# Mutating an antibody against a Vibrio helix-turn-helix protein

Our target is an HTH psq-type domain-containing protein from Vibrio, possibly just one domain of it: MLQKRTSGRPASDDKTIFAVYDQAKTYTNVSVAKQNGISLSTVSRFKRIVKNDPDRFQEYMTKEEYAVLKYKKDIKGK

Our starting binder is an antibody Fv: VH: QVQLVQSGSEVKKPGASVTVSCKASGYTFTDYSMHWVRQAPGQGLEWIGWIVPEIDLTNYGQKFEDRVSMTRETSISTAYMELRSLRSDDTAVYYCLTRNYITNTGFEYWGQGTLVTVSS VL: DIQMTQSPSTLSASVGDRVTITCRASQTREGFLAWYQQKPGKAPNILIYKASNLANGVPARFSGGGSGTEFTLTISGLQPDDFATYYCQQDFKIPDTFGQGTKVEIK

Backbone model:
């Protein structure tokens, strides 16, 4: 039996992950968690997923947001 | 209240350069992108480029890439657009506008416009 | 460049009418389509973002719809303040492009 690192598999598609990230820009993580029926830790995880992989979510972003996230990701070692 | 105040109108000769300024207030200047758009008399809207003031990152339309520079001075919340090698078809009203690329909530404010007239 | 074609170019209407403006894009997505209103001598104002979301402070008589390559702006119950020029805009690909405009005139 494989040992899972989290409860359940990530079942959410990219659109759903991005929607949570996007809502969390305006609303508290607690509010976003309640609105989407997910845990607070899942909200935090989805935000991190988007920030760490902007290329994956490029089609949902403005060109500016993508450019900023890509720039920040590319200079993380500084 | 968000406000973008642009510099005054300009009359230029072909071959000259112009710099239009855009001073922002009422929001955190470095959290938003600044775009520049122009409108020739009686014509539609034409996008020129954008700057992300936080990191001084620019992106220009290919039509303008050789002739435009967008800069900013964050300490005074001001963006600048320089257009070089002016020609008569550069006569237009030039607008700055700010967009919230962080929250994607339709936040968008425009400056009042700056008429640049290029004539011999 | 993404081509944006609006129809009609000019529309004559009366106060109280329901008007619909169409924007056809050669390529775009709902999240990158906006509508603007512009009055003579003034900067444009955003009306609709993400194809169907009403911008803050915009009256409820404005609505956006459509998907894929065809999008609409609808004004239900046209008011005197609505006689203006309307533009669609895409920001899916650089350069951002605008439709040629639709002028809504009093009949």
């Amino acid at each position: 039996m494989l040992q899972k690192r989290t409860s359940g598999r990530p079942a959410s598609d990219d659109k759903t992950i991005f929607a949570v990230y996007d809502q969390a820009k305006t609303y508290t993580n607690v509010s976003v968690a309640k609105q989407n029926g997910i845990s607070l830790s899942t909200v935090s995880r989805f935000k991190r997923i988007v920030k760490n992989d902007p290329d994956r979510f490029q089609e949902y972003m403005t060109k500016e947001e993508y450019a900023v996230l890509k720039y920040k990701k590319d200079i993380k070692g500084k | 209240q968000v406000q973008l105040v642009q510099s005054g109108s300009e009359v230029k000769k072909p071959g000259a350069s112009v710099t239009v300024s855009c001073k922002a207030s009422g929001y955190t200047f470095t959290d938003y992108s600044m775009h520049w758009v122009r409108q020739a008399p009686g014509q539609g809207l034409e996008w020129i480029g954008w700057i992300v003031p936080e990191i001084d990152l620019t992106n220009y339309g290919q039509k303008f890439e050789d002739r435009v520079s967008m800069t900013r001075e964050t300490s005074i919340s001001t963006a600048y657009m320089e257009l070089r090698s002016l020609r008569s078809d550069d006569t237009a009203v030039y607008y700055c506008l700010t967009r919230n690329y962080i929250t994607n909530t339709g936040f968008e404010y425009w400056g009042q416009g700056t008429l640049v007239t290029v004539s011999s | 460049d993404i081509q944006m074609t609006q129809s009609p170019s000019t529309l004559s209407a009366s106060v109280g009418d329901r008007v619909t403006i169409t924007c056809r894009a050669s390529q775009t997505r709902e999240g990158f389509l906006a509508w603007y209103q512009q009055k003579p001598g003034k900067a444009p104002n955003i009306l609709i973002y993400k194809a169907s979301n009403l911008a803050n402070g915009v009256p409820a008589r404005f609505s956006g719809g459509g998907s894929g390559t065809e999008f609409t702006l609808t004004i239900s119950g046209l008011q005197p303040d609505d006689f203006a020029t309307y533009y669609c805009q895409q920001d899916f690909k650089i350069p951002d492009t605008f439709g040629q405009g639709t002028k809504v005139e009093i009949k």

The site spans target residues Glu59 to Lys72, largely helical with a loop at Met61 and Thr62, plus a helical patch around Lys25. Antibody residues are labelled heavy or light and numbered sequentially along each chain.

Every structure and outcome here is computed, with nothing measured. We compare each design with the baseline, the best one so far.

## Heavy Tyr101Phe

We begin in CDR-H3, where heavy Tyr101 rests against target Glu64, Glu65 and Val68. Computed against the baseline, Tyr101Phe is flat for binding. The hydroxyl may be dispensable, but the pose is too uncertain to tell.

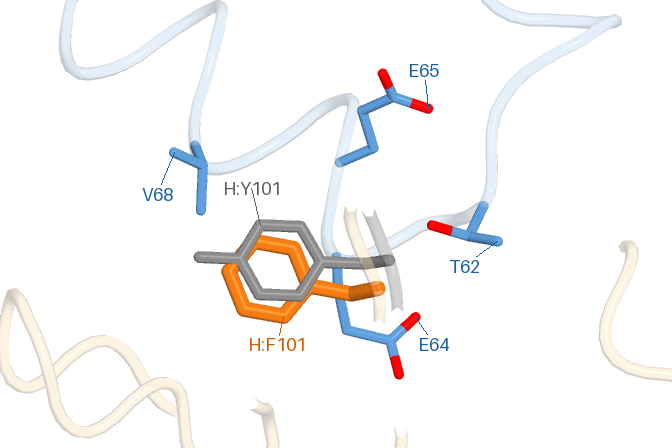
Heavy Tyr101Phe by target Thr62, Glu64, Glu65 and Val68, with the old side chain gray, the new one orange and the target blue. In every panel, a dashed line is a polar contact in that particular model; the text follows the consensus of the predictions, so the two can differ.

## Heavy Asn104Tyr

Further along that loop, heavy Asn104 has no lasting target contact. The Asn104Tyr form is predicted to grip about as tightly as the baseline. The ring reaches target Thr62, apparently to little benefit.

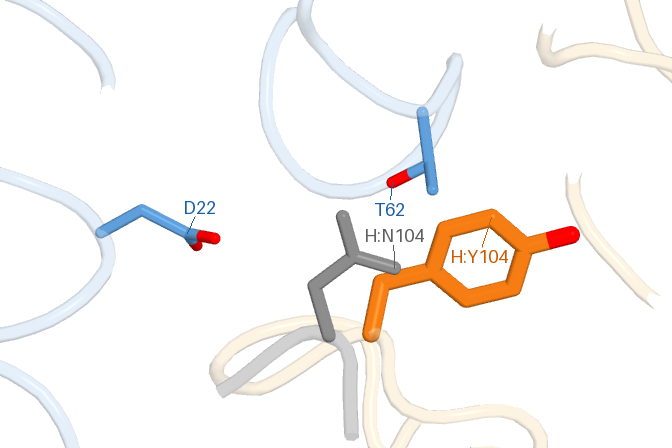
Heavy Asn104Tyr with target Asp22 and Thr62.

## Heavy Glu108Asp

Heavy Glu108, late in CDR-H3, also lacks a steady partner. Predicted affinity following Glu108Asp turns out essentially unchanged. The pose is unreliable, though shortening an unengaged acid would plausibly matter little.

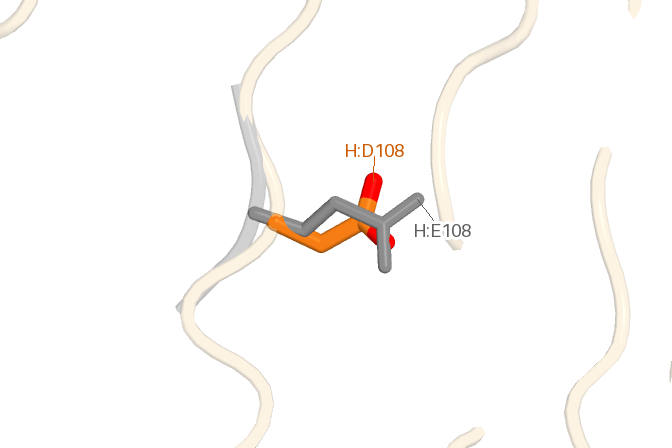
Heavy Glu108Asp laid onto the earlier pose, with no target residue close enough to draw.

## Light Lys93Arg

In CDR-L3, light Lys93 just grazes target Lys63. For Lys93Arg, modelled affinity stays level. Arginine keeps both the positive charge and the glancing contact.

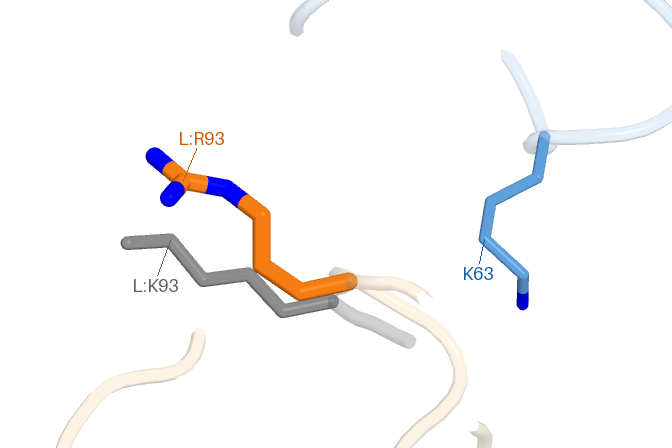
Light Lys93Arg beside target Lys63.

## Heavy Ser33Lys

Heavy Ser33, in CDR-H1, sits against target Glu64 and hydrogen-bonds to it. With Ser33Lys, the binder is predicted to grip worse. No dependable pose emerges. Opposite charges might seem a good match, but lysine is probably too long for the space serine fills.

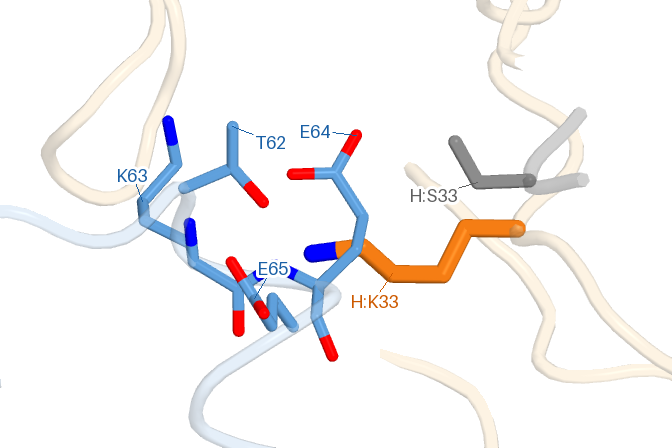
Heavy Ser33Lys laid onto the earlier pose, with target Thr62, Lys63, Glu64 and Glu65.

## Light Ile94Thr

Back in CDR-L3, light Ile94 leans on target Lys63. Set Ile94Thr against the baseline, and the predicted advantage goes to the variant. Threonine only brushes the lysine, so added contact is not the explanation; a smaller, polar group may suit this charged neighbour better. We carry Ile94Thr forward.

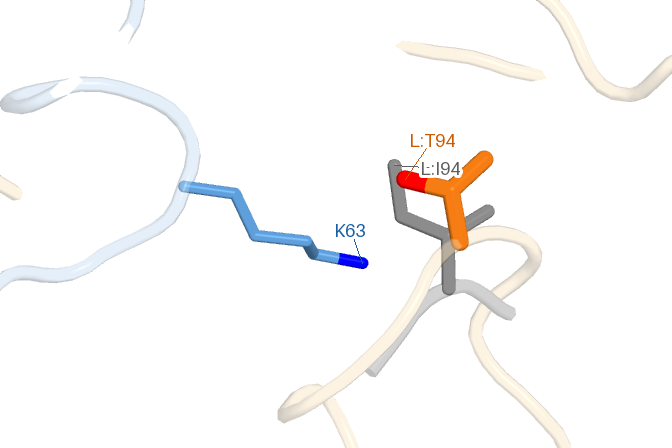
Light Ile94Thr beside target Lys63.

## Light Arg29Met

Light Arg29, in CDR-L1, forms a salt bridge with target Glu59 in the starting design but only skims it in the current baseline. Arg29Met computes as negative for binding. Methionine finds no steady partner, and heavy Tyr101 loses target Glu65, although light Phe32 gains target Thr62. Even a loosely placed positive charge seems useful near Glu59.

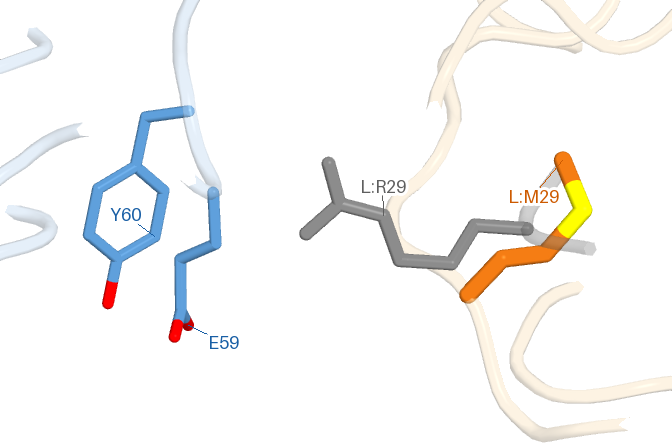
Light Arg29Met with target Glu59 and Tyr60.

## Light Lys93Tyr

We return to light Lys93 and its faint touch on target Lys63. The Lys93Tyr form grips about as tightly as the baseline in the model. A backbone hydrogen bond to Lys63 appears, and light Phe32 meets target Thr62. New contacts, then, need not bring a predicted gain.

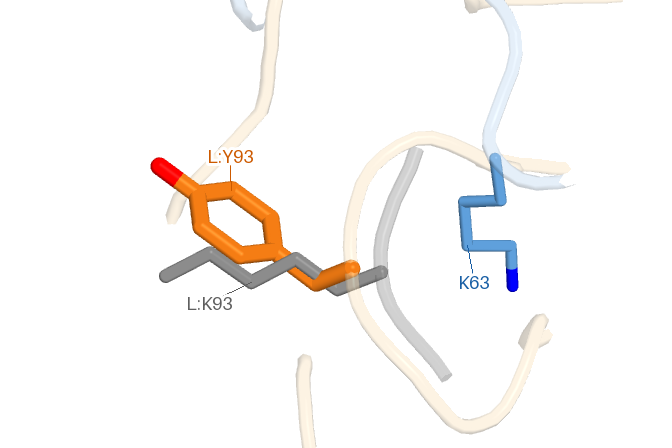
Light Lys93Tyr beside target Lys63.

## Heavy Ser33Tyr

Here again is heavy Ser33, hydrogen-bonded to target Glu64. Predicted affinity following Ser33Tyr turns out far lower, and the pose is again uncertain. Tyrosine offers a hydroxyl too, but on a large ring. Together with the lysine result, this suggests there is room only for something small.

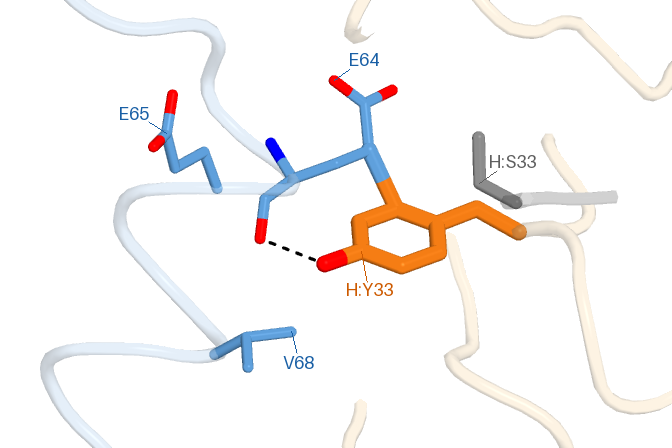
Heavy Ser33Tyr with target Glu64, Glu65 and Val68.

## Heavy Ile102Phe

Heavy Ile102, in CDR-H3, makes a backbone hydrogen bond to target Lys25. For Ile102Phe, predicted affinity rises sharply.

The bond survives, and the ring lies against target Lys25 and Glu65. Nearby, heavy Arg99 gains a salt bridge to target Glu64, and both it and heavy Asn104 now touch target Thr62. Lysine and glutamate have hydrocarbon stems that a flat ring can cover, and filling this space may settle the whole loop. Ile102Phe joins Ile94Thr in the baseline.

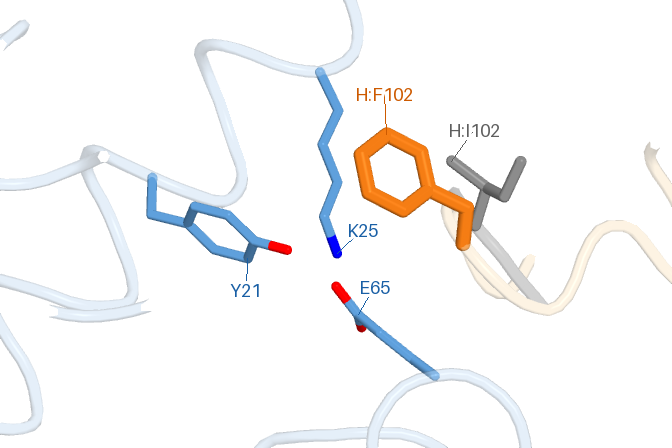
Heavy Ile102Phe with target Tyr21, Lys25 and Glu65.

## Heavy Tyr101Leu

Next door, heavy Tyr101 covers target Glu64, Glu65 and Val68, and now has a backbone hydrogen bond to target Thr62. With Tyr101Leu, the modelled grip is far worse. Leucine keeps Glu64 and Val68 but loses Glu65 and the hydrogen bond. Since phenylalanine seemed tolerated, the ring's breadth probably matters more than greasiness alone.

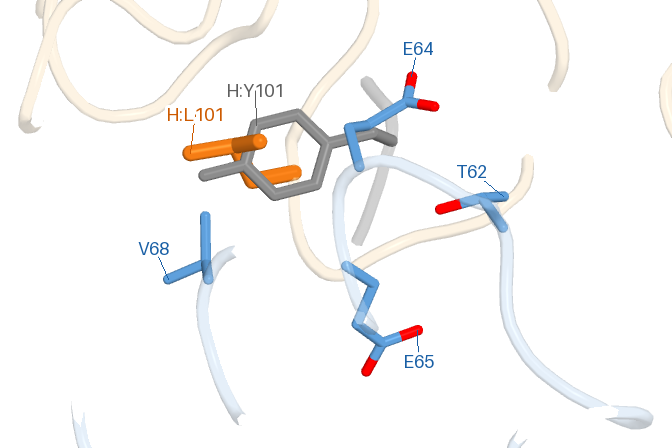
Heavy Tyr101Leu with target Thr62, Glu64, Glu65 and Val68.

## Heavy Leu57Pro

In CDR-H2, heavy Leu57 makes a hydrophobic contact with target Ala67. Between Leu57Pro and the baseline, the predicted advantage lies heavily with the baseline. Proline loses that contact, and its constrained backbone may also distort the loop.

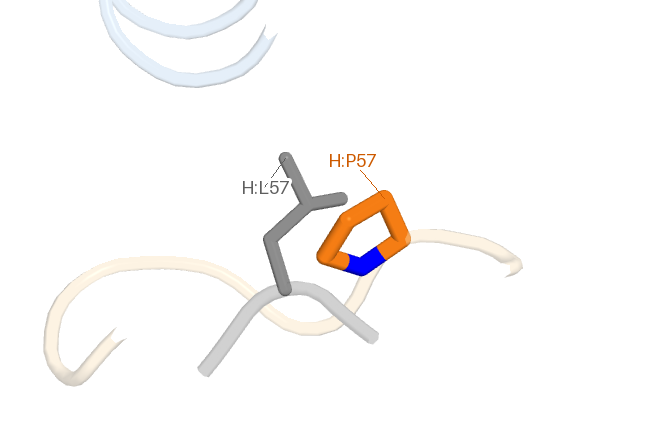
Heavy Leu57Pro, the old binder laid onto the new pose, with no target residue close enough to draw.

## Heavy Tyr32Arg

Heavy Tyr32, in CDR-H1, has no persistent contact with the target. Computed against the baseline, Tyr32Arg is positive for binding. Arginine makes no steady contact either, but heavy Trp50 picks up target Ala67 and light Arg29 settles against target Glu59. The effect looks indirect, perhaps a subtle repositioning or attraction to the site's glutamates; the contacts leave the cause open. We add Tyr32Arg to the baseline.

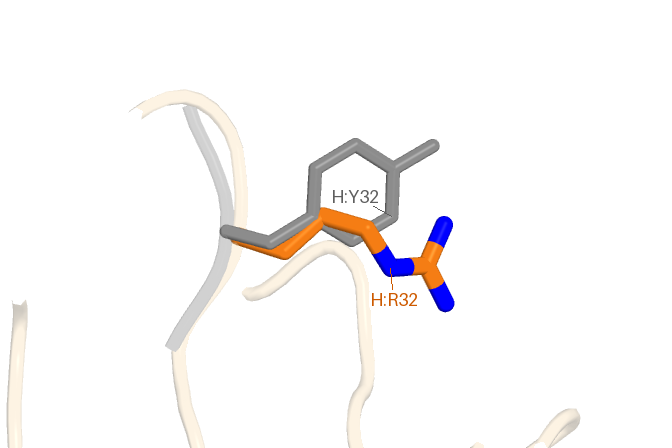
Heavy Tyr32Arg, with no target residue close enough to draw.

## Heavy Phe102Tyr

Heavy Phe102 lies against target Lys25 and Glu65, with its backbone hydrogen bond to Lys25. The Phe102Tyr form is expected to grip about as tightly. Tyrosine keeps both interactions with Lys25 while losing Glu65, so either ring seems to serve. The baseline keeps phenylalanine.

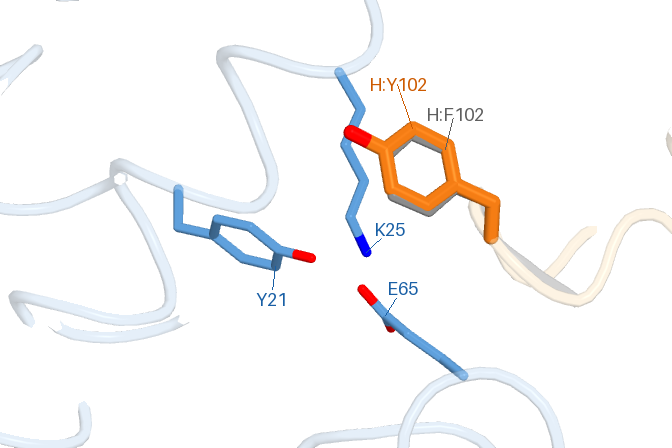
Heavy Phe102Tyr with target Tyr21, Lys25 and Glu65.

## Heavy Tyr101Arg

Heavy Tyr101 still spans target Glu64, Glu65 and Val68 and bonds to target Thr62. Computed affinity following Tyr101Arg turns out much lower.

Of those contacts, only the hydrogen bond remains. Heavy Leu57 gains target Val68, but heavy Trp50 loses target Lys63, heavy Asn104 loses Thr62, and heavy Phe102 loses its bond to target Lys25. Even beside two glutamates, positive charge apparently cannot replace the ring.

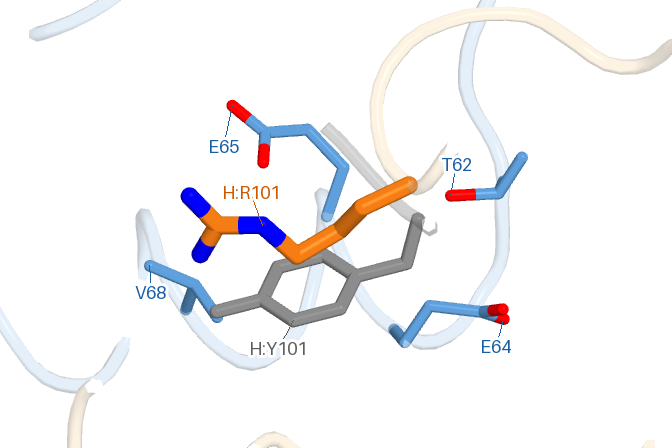
Heavy Tyr101Arg with target Thr62, Glu64, Glu65 and Val68.

## Light Thr94Asp

In the current baseline, light Thr94 rests against target Lys63. For Thr94Asp, predicted affinity stays level. Aspartate keeps that contact and adds a salt bridge, but light Asp91 loses its backbone hydrogen bond to Lys63 and light Phe32 loses target Glu59. The gain and losses may cancel, and we keep threonine.

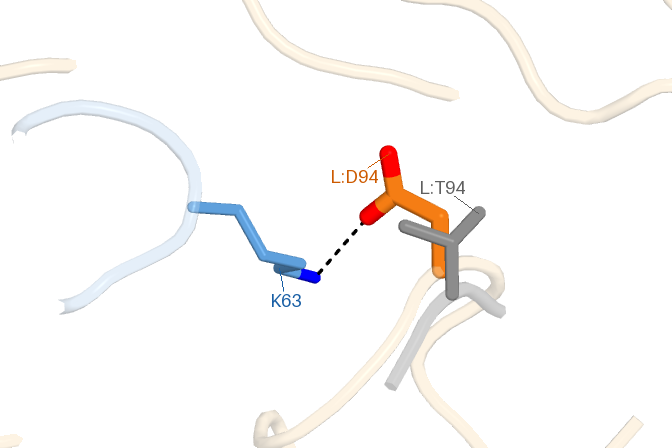
Light Thr94Asp beside target Lys63.

## The resulting antibody

The best design is heavy Tyr32Arg + heavy Ile102Phe + light Ile94Thr: VH: QVQLVQSGSEVKKPGASVTVSCKASGYTFTDRSMHWVRQAPGQGLEWIGWIVPEIDLTNYGQKFEDRVSMTRETSISTAYMELRSLRSDDTAVYYCLTRNYFTNTGFEYWGQGTLVTVSS VL: DIQMTQSPSTLSASVGDRVTITCRASQTREGFLAWYQQKPGKAPNILIYKASNLANGVPARFSGGGSGTEFTLTISGLQPDDFATYYCQQDFKTPDTFGQGTKVEIK

It is predicted to bind far better than the start, with a confidently modelled interface.

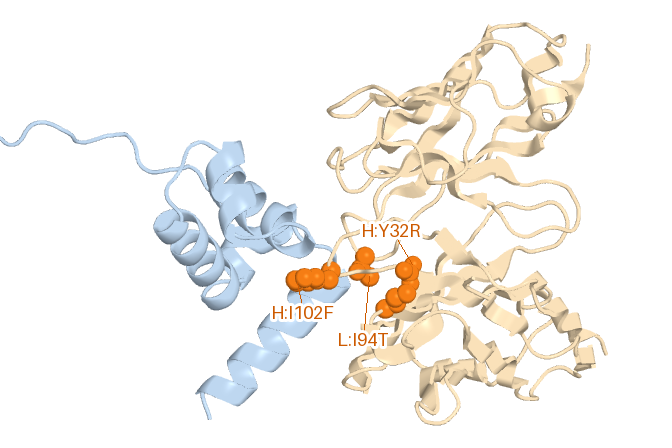
The whole final complex, target pale blue and binder pale orange, with side chains that differ from the start as orange spheres.

## What this target wants

The predictions favor aromatic rings in CDR-H3: tyrosine at heavy 101 over target Glu64, Glu65 and Val68, and phenylalanine or tyrosine at heavy 102 against target Lys25. Target Glu64 takes hydrogen bonds from heavy Ser33 and heavy His35, and a salt bridge from heavy Arg99. Heavy Trp50, Val52, Ile55 and Leu57 provide hydrophobic cover along the helix bearing target Ala67, Val68 and Tyr71.

On the light chain, Asp91 and Asp96 hold target Lys63, and the models favor a small polar residue beside it at light 94. Light Arg29 supplies a positive charge for target Glu59, while light Phe32 covers target Glu59 to Met61. Arginine is also favored at heavy 32, without steady contact.

The predictions argue against bulk at heavy 33, proline at heavy 57, removing the charge at light 29, and giving up the ring at heavy 101. Around this site's central glutamates, they favor a side chain that fits over one that merely carries the opposite charge.